The target is a bacterial globin-sensor domain-containing protein: MSERQVVDTDTAQEFMSQILDVVDVERLAGIATELEAKSAWFQERLTSAALASMTSDGFEELLGRVFATRGKTRKTLLAMPFEDVRAWMADLLYGDDELPVRFQRFADHLDGVADNLRIDFASELLHFNDPERHWLWTRWMWDPKTKTGSVPLVTYAEYDLGGETAAEVYMKIGRAVAFVHEVGGAAGFQTISRSIFGTDVFLCCVYVVYAYTVLKMRMTQEFNKVMPGLTEFCRRLLGLHRKGPQVAAAPGA

The starting binder is a nanobody (VHH): QVQLVETGGGLVQPGGSLRLSCTASGFYVDQINMNWVRQAPGKGLEWLSGIIEILFSYYYADSVKGRFTISRDNAKNTLYLQMNSLQPDDTAVYFCAKDPDDNVLSFLLGSIDIWGQGTQVTVSS

Residues are numbered sequentially along each chain, not by an antibody scheme. The site is largely helical, with a hydrophobic surface that includes target Y207, A211, V214, F223 and F233, met by the binder's CDR2 and CDR3 loops. CDR3 also reaches a polar target loop carrying D143, K145 and T146, while CDR1 lies against target K72 and T73.

All structures and effects on binding described here are computed, not measured. Each trial makes a substitution in the best design so far, called the parent.

## Trial 1: D102→E

Binder D102, in CDR3, forms a salt bridge with target R70 and a hydrogen bond to target N116. D102→E is predicted to weaken binding. The variant cannot be placed reliably, so its contacts are unknown. Since glutamate keeps the charge, its extra methylene group may carry the carboxylate out of register with its partners. D102 stays.

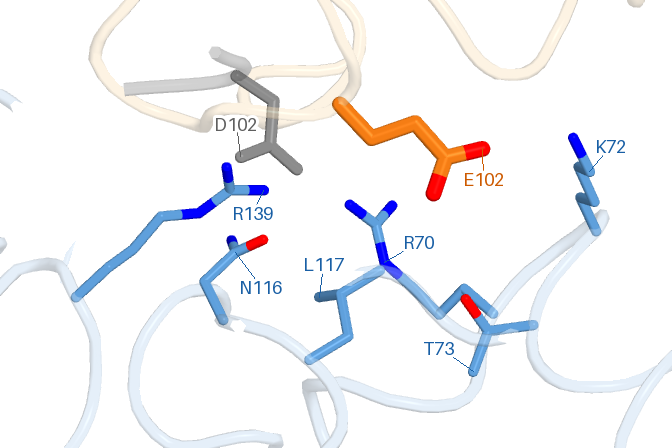
D102→E near target R70, N116 and R139, with the old side chain in gray, the new one in orange and target residues in blue. In every panel, a dashed line is a polar contact in that particular model; the description keeps to bonds found in a majority of the models.

## Trial 2: P100→L

Binder P100, also in CDR3, makes no consistent contact with the target. Compared with the parent, P100→L gives stronger predicted binding. Leucine rests against target K145 and T146, although binder N103 loses its hydrogen bonds to target T146 and T148. The new packing probably outweighs that loss, and release of proline's backbone constraint may contribute. L100 is carried forward.

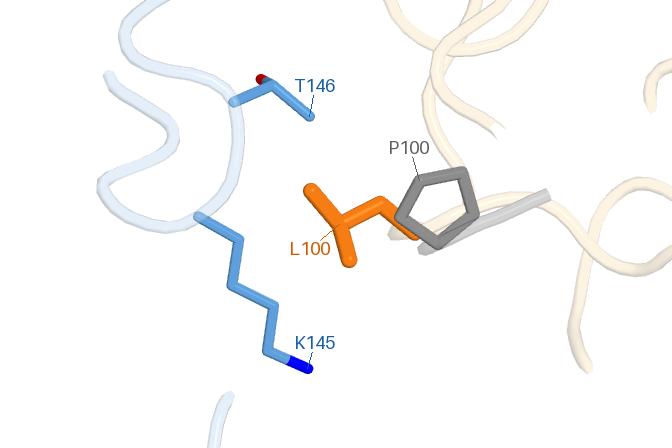
P100→L beside target K145 and T146.

## Trial 3: F56→E

In CDR2, the ring of binder F56 lies against target R70. Swap in glutamate and the binder is expected to bind about as well as the parent. E56 only grazes target H241, and binder L109 loses contact with target V214. No salt bridge to R70 appears, despite the complementary charge. The ring seems to be dispensable, but with nothing gained, F56 is kept.

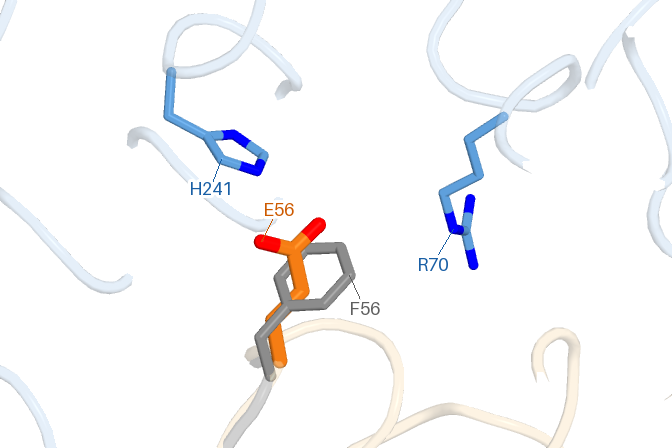
F56→E with target R70 and H241.

## Trial 4: S111→D

Binder S111, in CDR3, makes only glancing contact with target T146. S111→D weakens computed binding. Aspartate touches T146 just as lightly, so the contacts do not explain the result. One possibility is that added negative charge is unwelcome in an already acidic CDR3. The parent is unchanged.

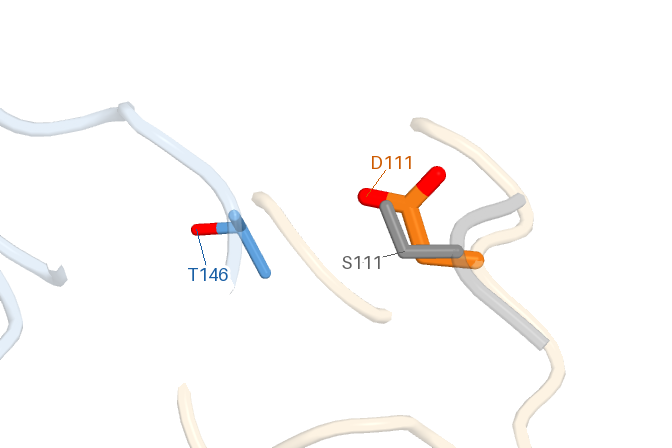
S111→D next to target T146.

## Trial 5: L55→Y

Binder L55, in CDR2, nestles among target M227, F233 and R236, and its backbone hydrogen-bonds to R236. Relative to the parent, L55→Y is predicted to bind far more weakly. No dependable bound arrangement emerges. A space that suits a branched aliphatic side chain may be unable to accept a longer, rigid ring with a polar hydroxyl. L55 is retained.

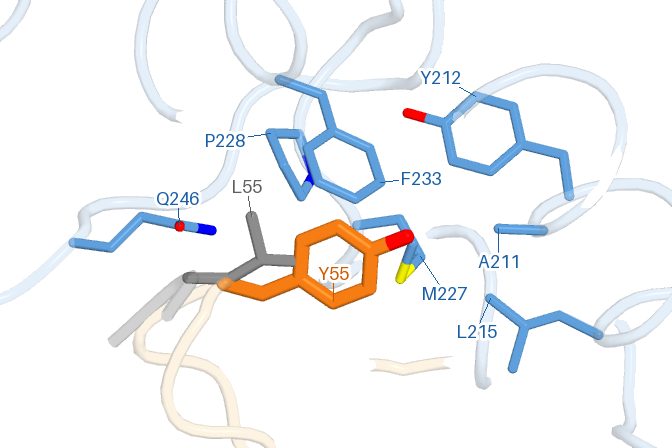
L55→Y among target residues including L215, M227, P228 and F233.

## Trial 6: L100→Q

Binder L100 sits against target K145 and T146. Put glutamine in this CDR3 position and the design becomes a much weaker predicted binder. Its position on the target is too uncertain to assign contacts. Glutamine is roughly leucine's size but polar, which suggests that leucine's advantage comes from nonpolar packing and not merely from removing proline. L100 stays.

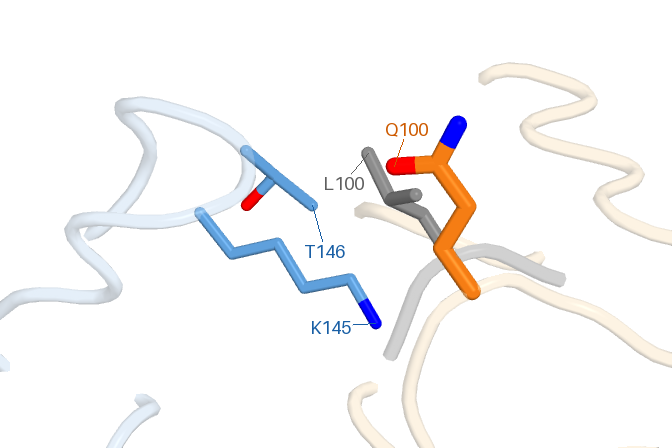
L100→Q beside target K145 and T146.

## Trial 7: F107→W

Binder F107, in CDR3, just brushes target M219. F107→W greatly weakens modelled binding and leaves the geometry of the complex unresolved. So light a contact does not account for so large a loss. The bulkier indole may crowd the target or disturb the fold of CDR3 itself, since a sparsely contacted residue need not have room to grow. F107 is kept.

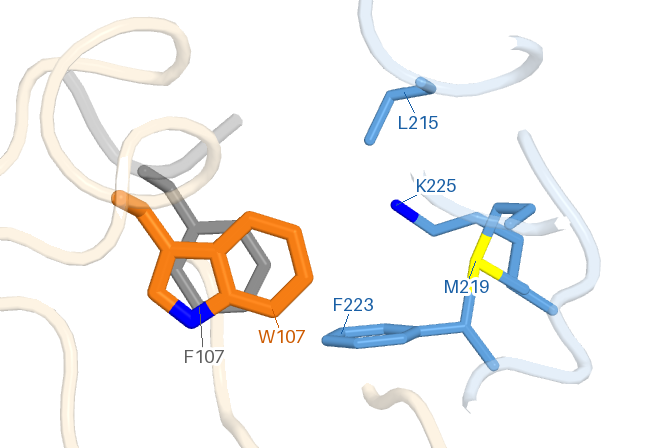
F107→W with target L215, M219, F223 and K225.

## Trial 8: Y59→V

Binder Y59, in CDR2, spreads across target F223, V226 and M227. Against the parent, Y59→V is weaker in predicted binding. Valine makes no persistent target contact, and elsewhere binder D101 and L109 lose their packing against target D143 and V214, respectively. A close approach of like charges, binder D62 and target E222, also disappears, but does not rescue the variant. Valine is probably too short to reach the hydrophobic patch, and Y59 remains.

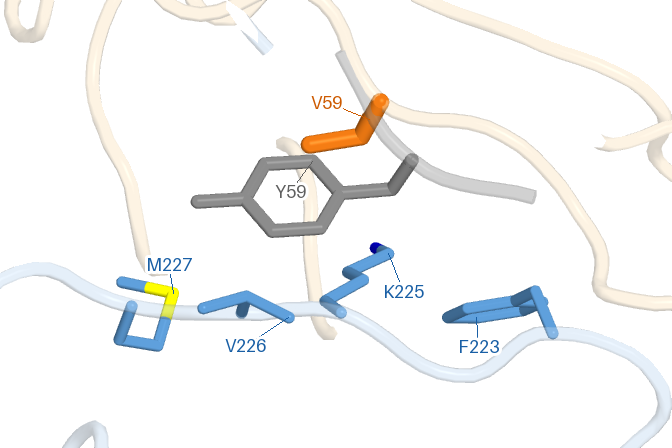
Y59→V facing target F223, V226 and M227.

## Trial 9: N103→Y

Binder N103, in CDR3, hydrogen-bonds to target D143 and Y207. Swap in tyrosine and the binder is expected to bind far more weakly. The model offers no trustworthy placement for it. A large ring plausibly overfills the space that the compact amide occupies between the target's polar loop and the helix bearing Y207. The parent stands.

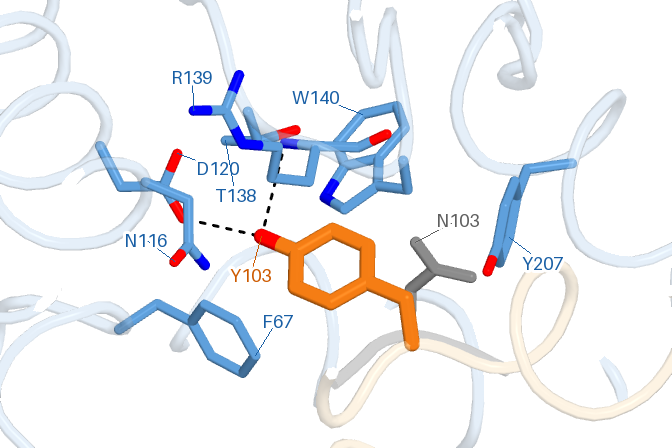
N103→Y amid target N116, R139, W140 and Y207.

## Trial 10: L105→F

Binder L105, in CDR3, fits against target T148, Y207, Y210 and A211, with a backbone hydrogen bond to Y207. L105→F is predicted to weaken binding sharply. The new contacts cannot be established with confidence. Both side chains are hydrophobic, so the likely difficulty is the size and flat shape of the ring. L105 stays.

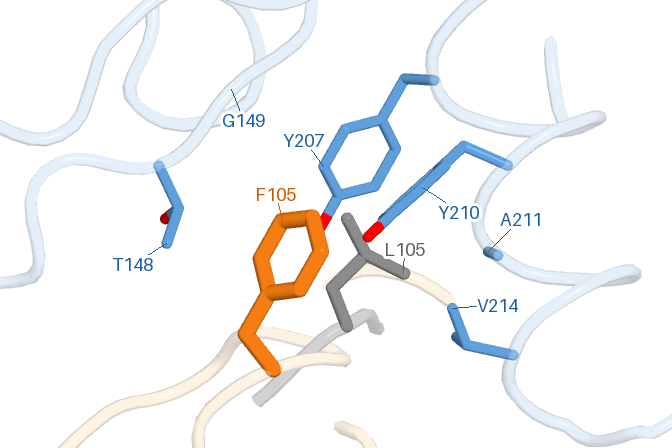
L105→F with target T148, Y207, Y210 and A211.

## Trial 11: D101→S

Binder D101, in CDR3, hydrogen-bonds to target N116 and presses against target D143 and K145, bringing its negative charge close to that of D143. Compared with the parent, D101→S is the stronger predicted binder. Serine gives up the old interactions for a hydrogen bond to D143, and binder Q31 gains packing against target L117. The benefit probably comes from replacing a repelling carboxylate with a hydroxyl that can donate to the target's acid. S101 joins L100 in the parent.

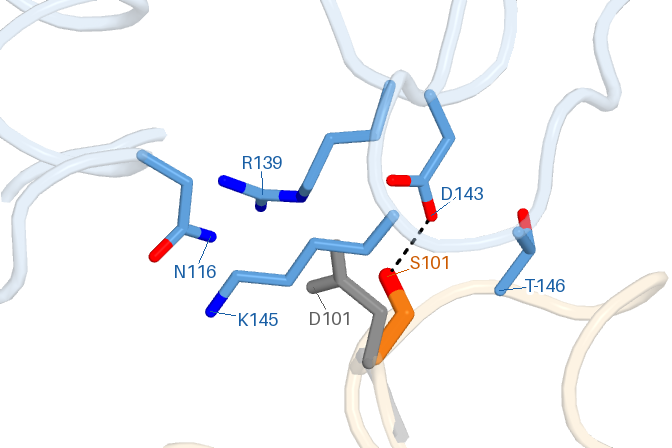
D101→S near target N116, D143 and K145.

## Trial 12: Q31→W

Binder Q31, in CDR1, hydrogen-bonds to target T73 and leans on target L117. With tryptophan in its place, computed binding ends up weaker. W31 preserves these interactions and adds packing against target V113 and A114, while binder L55 gains contact with target M227. However, binder framework residue N74 loses its backbone hydrogen bond to target K72. Accommodating the indole may shift the binder at a cost the added packing cannot repay. Q31 is retained.

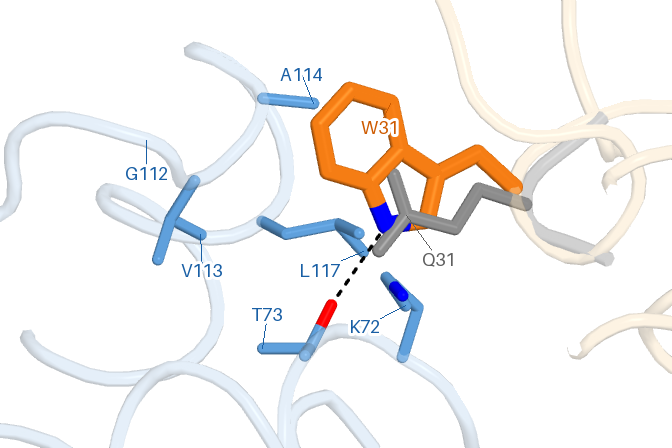
Q31→W beside target T73, V113, A114 and L117.

## Trial 13: L105→F

In the parent that now carries S101, binder L105 still contacts target T148, Y207, Y210 and A211 and keeps its backbone bond to Y207. L105→F again greatly weakens predicted binding, with no reliable structure for the complex. The change at position 101 apparently does nothing to make room for a ring. Leucine is kept.

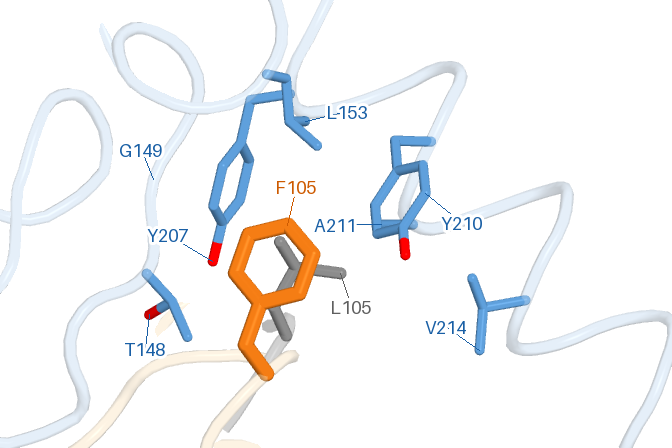
L105→F among target T148, L153, Y207, Y210 and A211.

## Trial 14: L100→H

In the current parent, binder L100 rests on target T146. Set against that parent, L100→H is far weaker in modelled binding. Histidine merely skims target K145 and T146. Binder L108 loses a backbone hydrogen bond to target R218, although binder L55 gains contact with target M227. As with glutamine, a more polar side chain seems unable to reproduce leucine's fit. L100 remains.

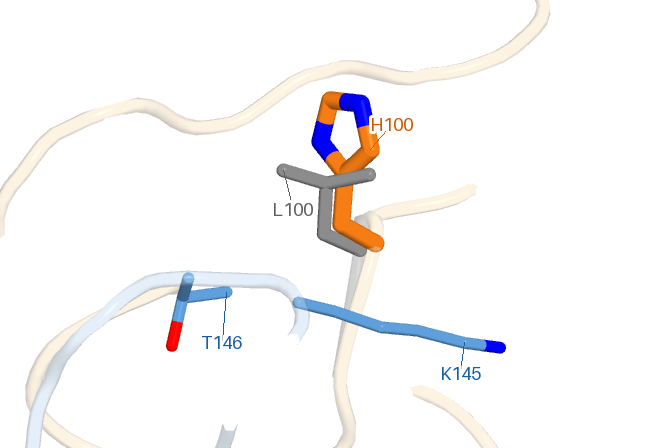
L100→H next to target K145 and T146.

## Trial 15: N103→T

Binder N103 still hydrogen-bonds to target D143 and Y207. Swap in threonine and the design becomes a stronger predicted binder. T103 forgoes those bonds and instead packs against target R139 and D143. Interface hydrogen bonds must repay the cost of shedding water, so a small branched residue that fits snugly may be worth more than the amide. Limited space would also explain the result with tyrosine. T103 is carried forward.

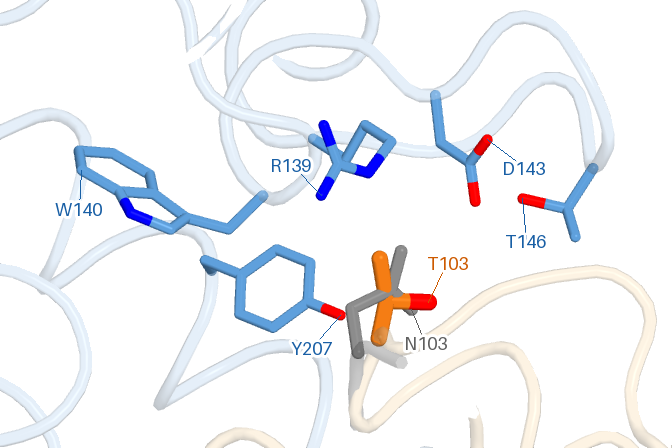
N103→T with target R139, D143 and Y207.

## Trial 16: L105→F

With T103 in the parent, binder L105 touches target V214 as well as T148, Y207, Y210 and A211, and its backbone still bonds to Y207. L105→F once more causes a large drop in predicted binding. This time the contacts can be read: the ring keeps the backbone bond and most of the packing, reaching target G149 and L153 but leaving V214. Elsewhere, binder L55 loses its packing against target P228, as does binder T103 against target D143. The ring may fit only by displacing other parts of the interface. L105 stays.

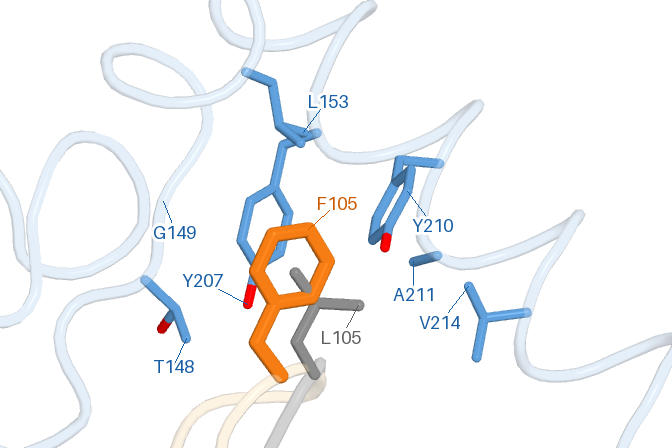
L105→F surrounded by target G149, L153, Y207, Y210 and V214.

## Trial 17: S101→G

Binder S101 hydrogen-bonds to target D143. Relative to the parent, S101→G is predicted to bind more weakly. Glycine scarcely reaches D143, and binder T103 and D62 lose their packing against target D143 and E222, respectively. Glycine avoids charge repulsion just as serine does, so the hydroxyl itself probably matters, though added backbone flexibility may also be costly. S101 is kept.

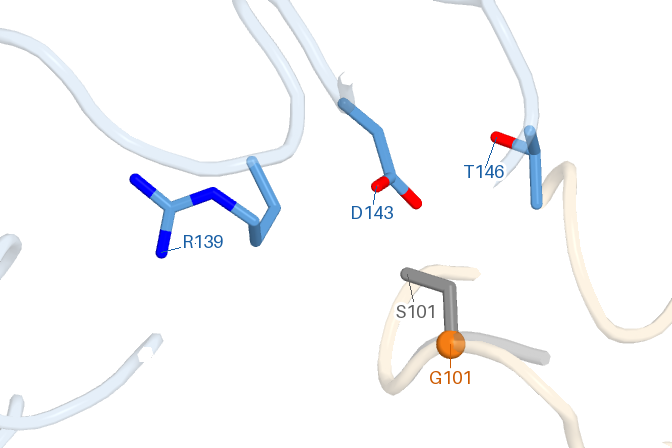
S101→G near target R139, D143 and T146.

## What the target wants from a binder

The best design carries P100→L/D101→S/N103→T and is predicted to bind far more strongly than the start, with moderate confidence in its modelled interface.

Its sequence is: QVQLVETGGGLVQPGGSLRLSCTASGFYVDQINMNWVRQAPGKGLEWLSGIIEILFSYYYADSVKGRFTISRDNAKNTLYLQMNSLQPDDTAVYFCAKDLSDTVLSFLLGSIDIWGQGTQVTVSS

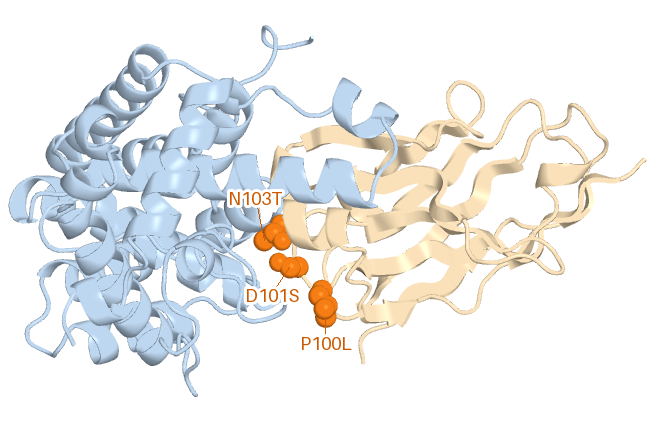
The whole final complex, with the target in pale blue, the binder in pale orange and the side chains changed by P100→L/D101→S/N103→T as orange spheres.

Along the target's polar loop, the predictions favor uncharged CDR3 side chains with distinct roles: leucine at binder position 100 against target T146, a small hydrogen-bond donor at 101 for target D143, and compact threonine at 103 against target R139 and D143. At binder position 102 they favor aspartate over glutamate, and in the final model its salt bridge is with target R139.

On the hydrophobic surface, they favor leucine at binder position 105 against the target helix spanning Y207 to V214, and leucine at 55 against target P228, F233 and R236, each secured by a backbone hydrogen bond. Tyrosine at binder position 59 supplies the reach to target V226 and M227, and phenylalanine at 107 meets target F223. Binder position 56 appears more tolerant, at least of glutamate.

The predictions disfavor larger aromatic residues at binder positions 31, 55, 103, 105 and 107, polar replacements at 100, aspartate at 101 or 111, and trimming that removes the contacts of 59 or 101. Overall, they favor side chains that match the available space and local charge over those that simply touch more of the target.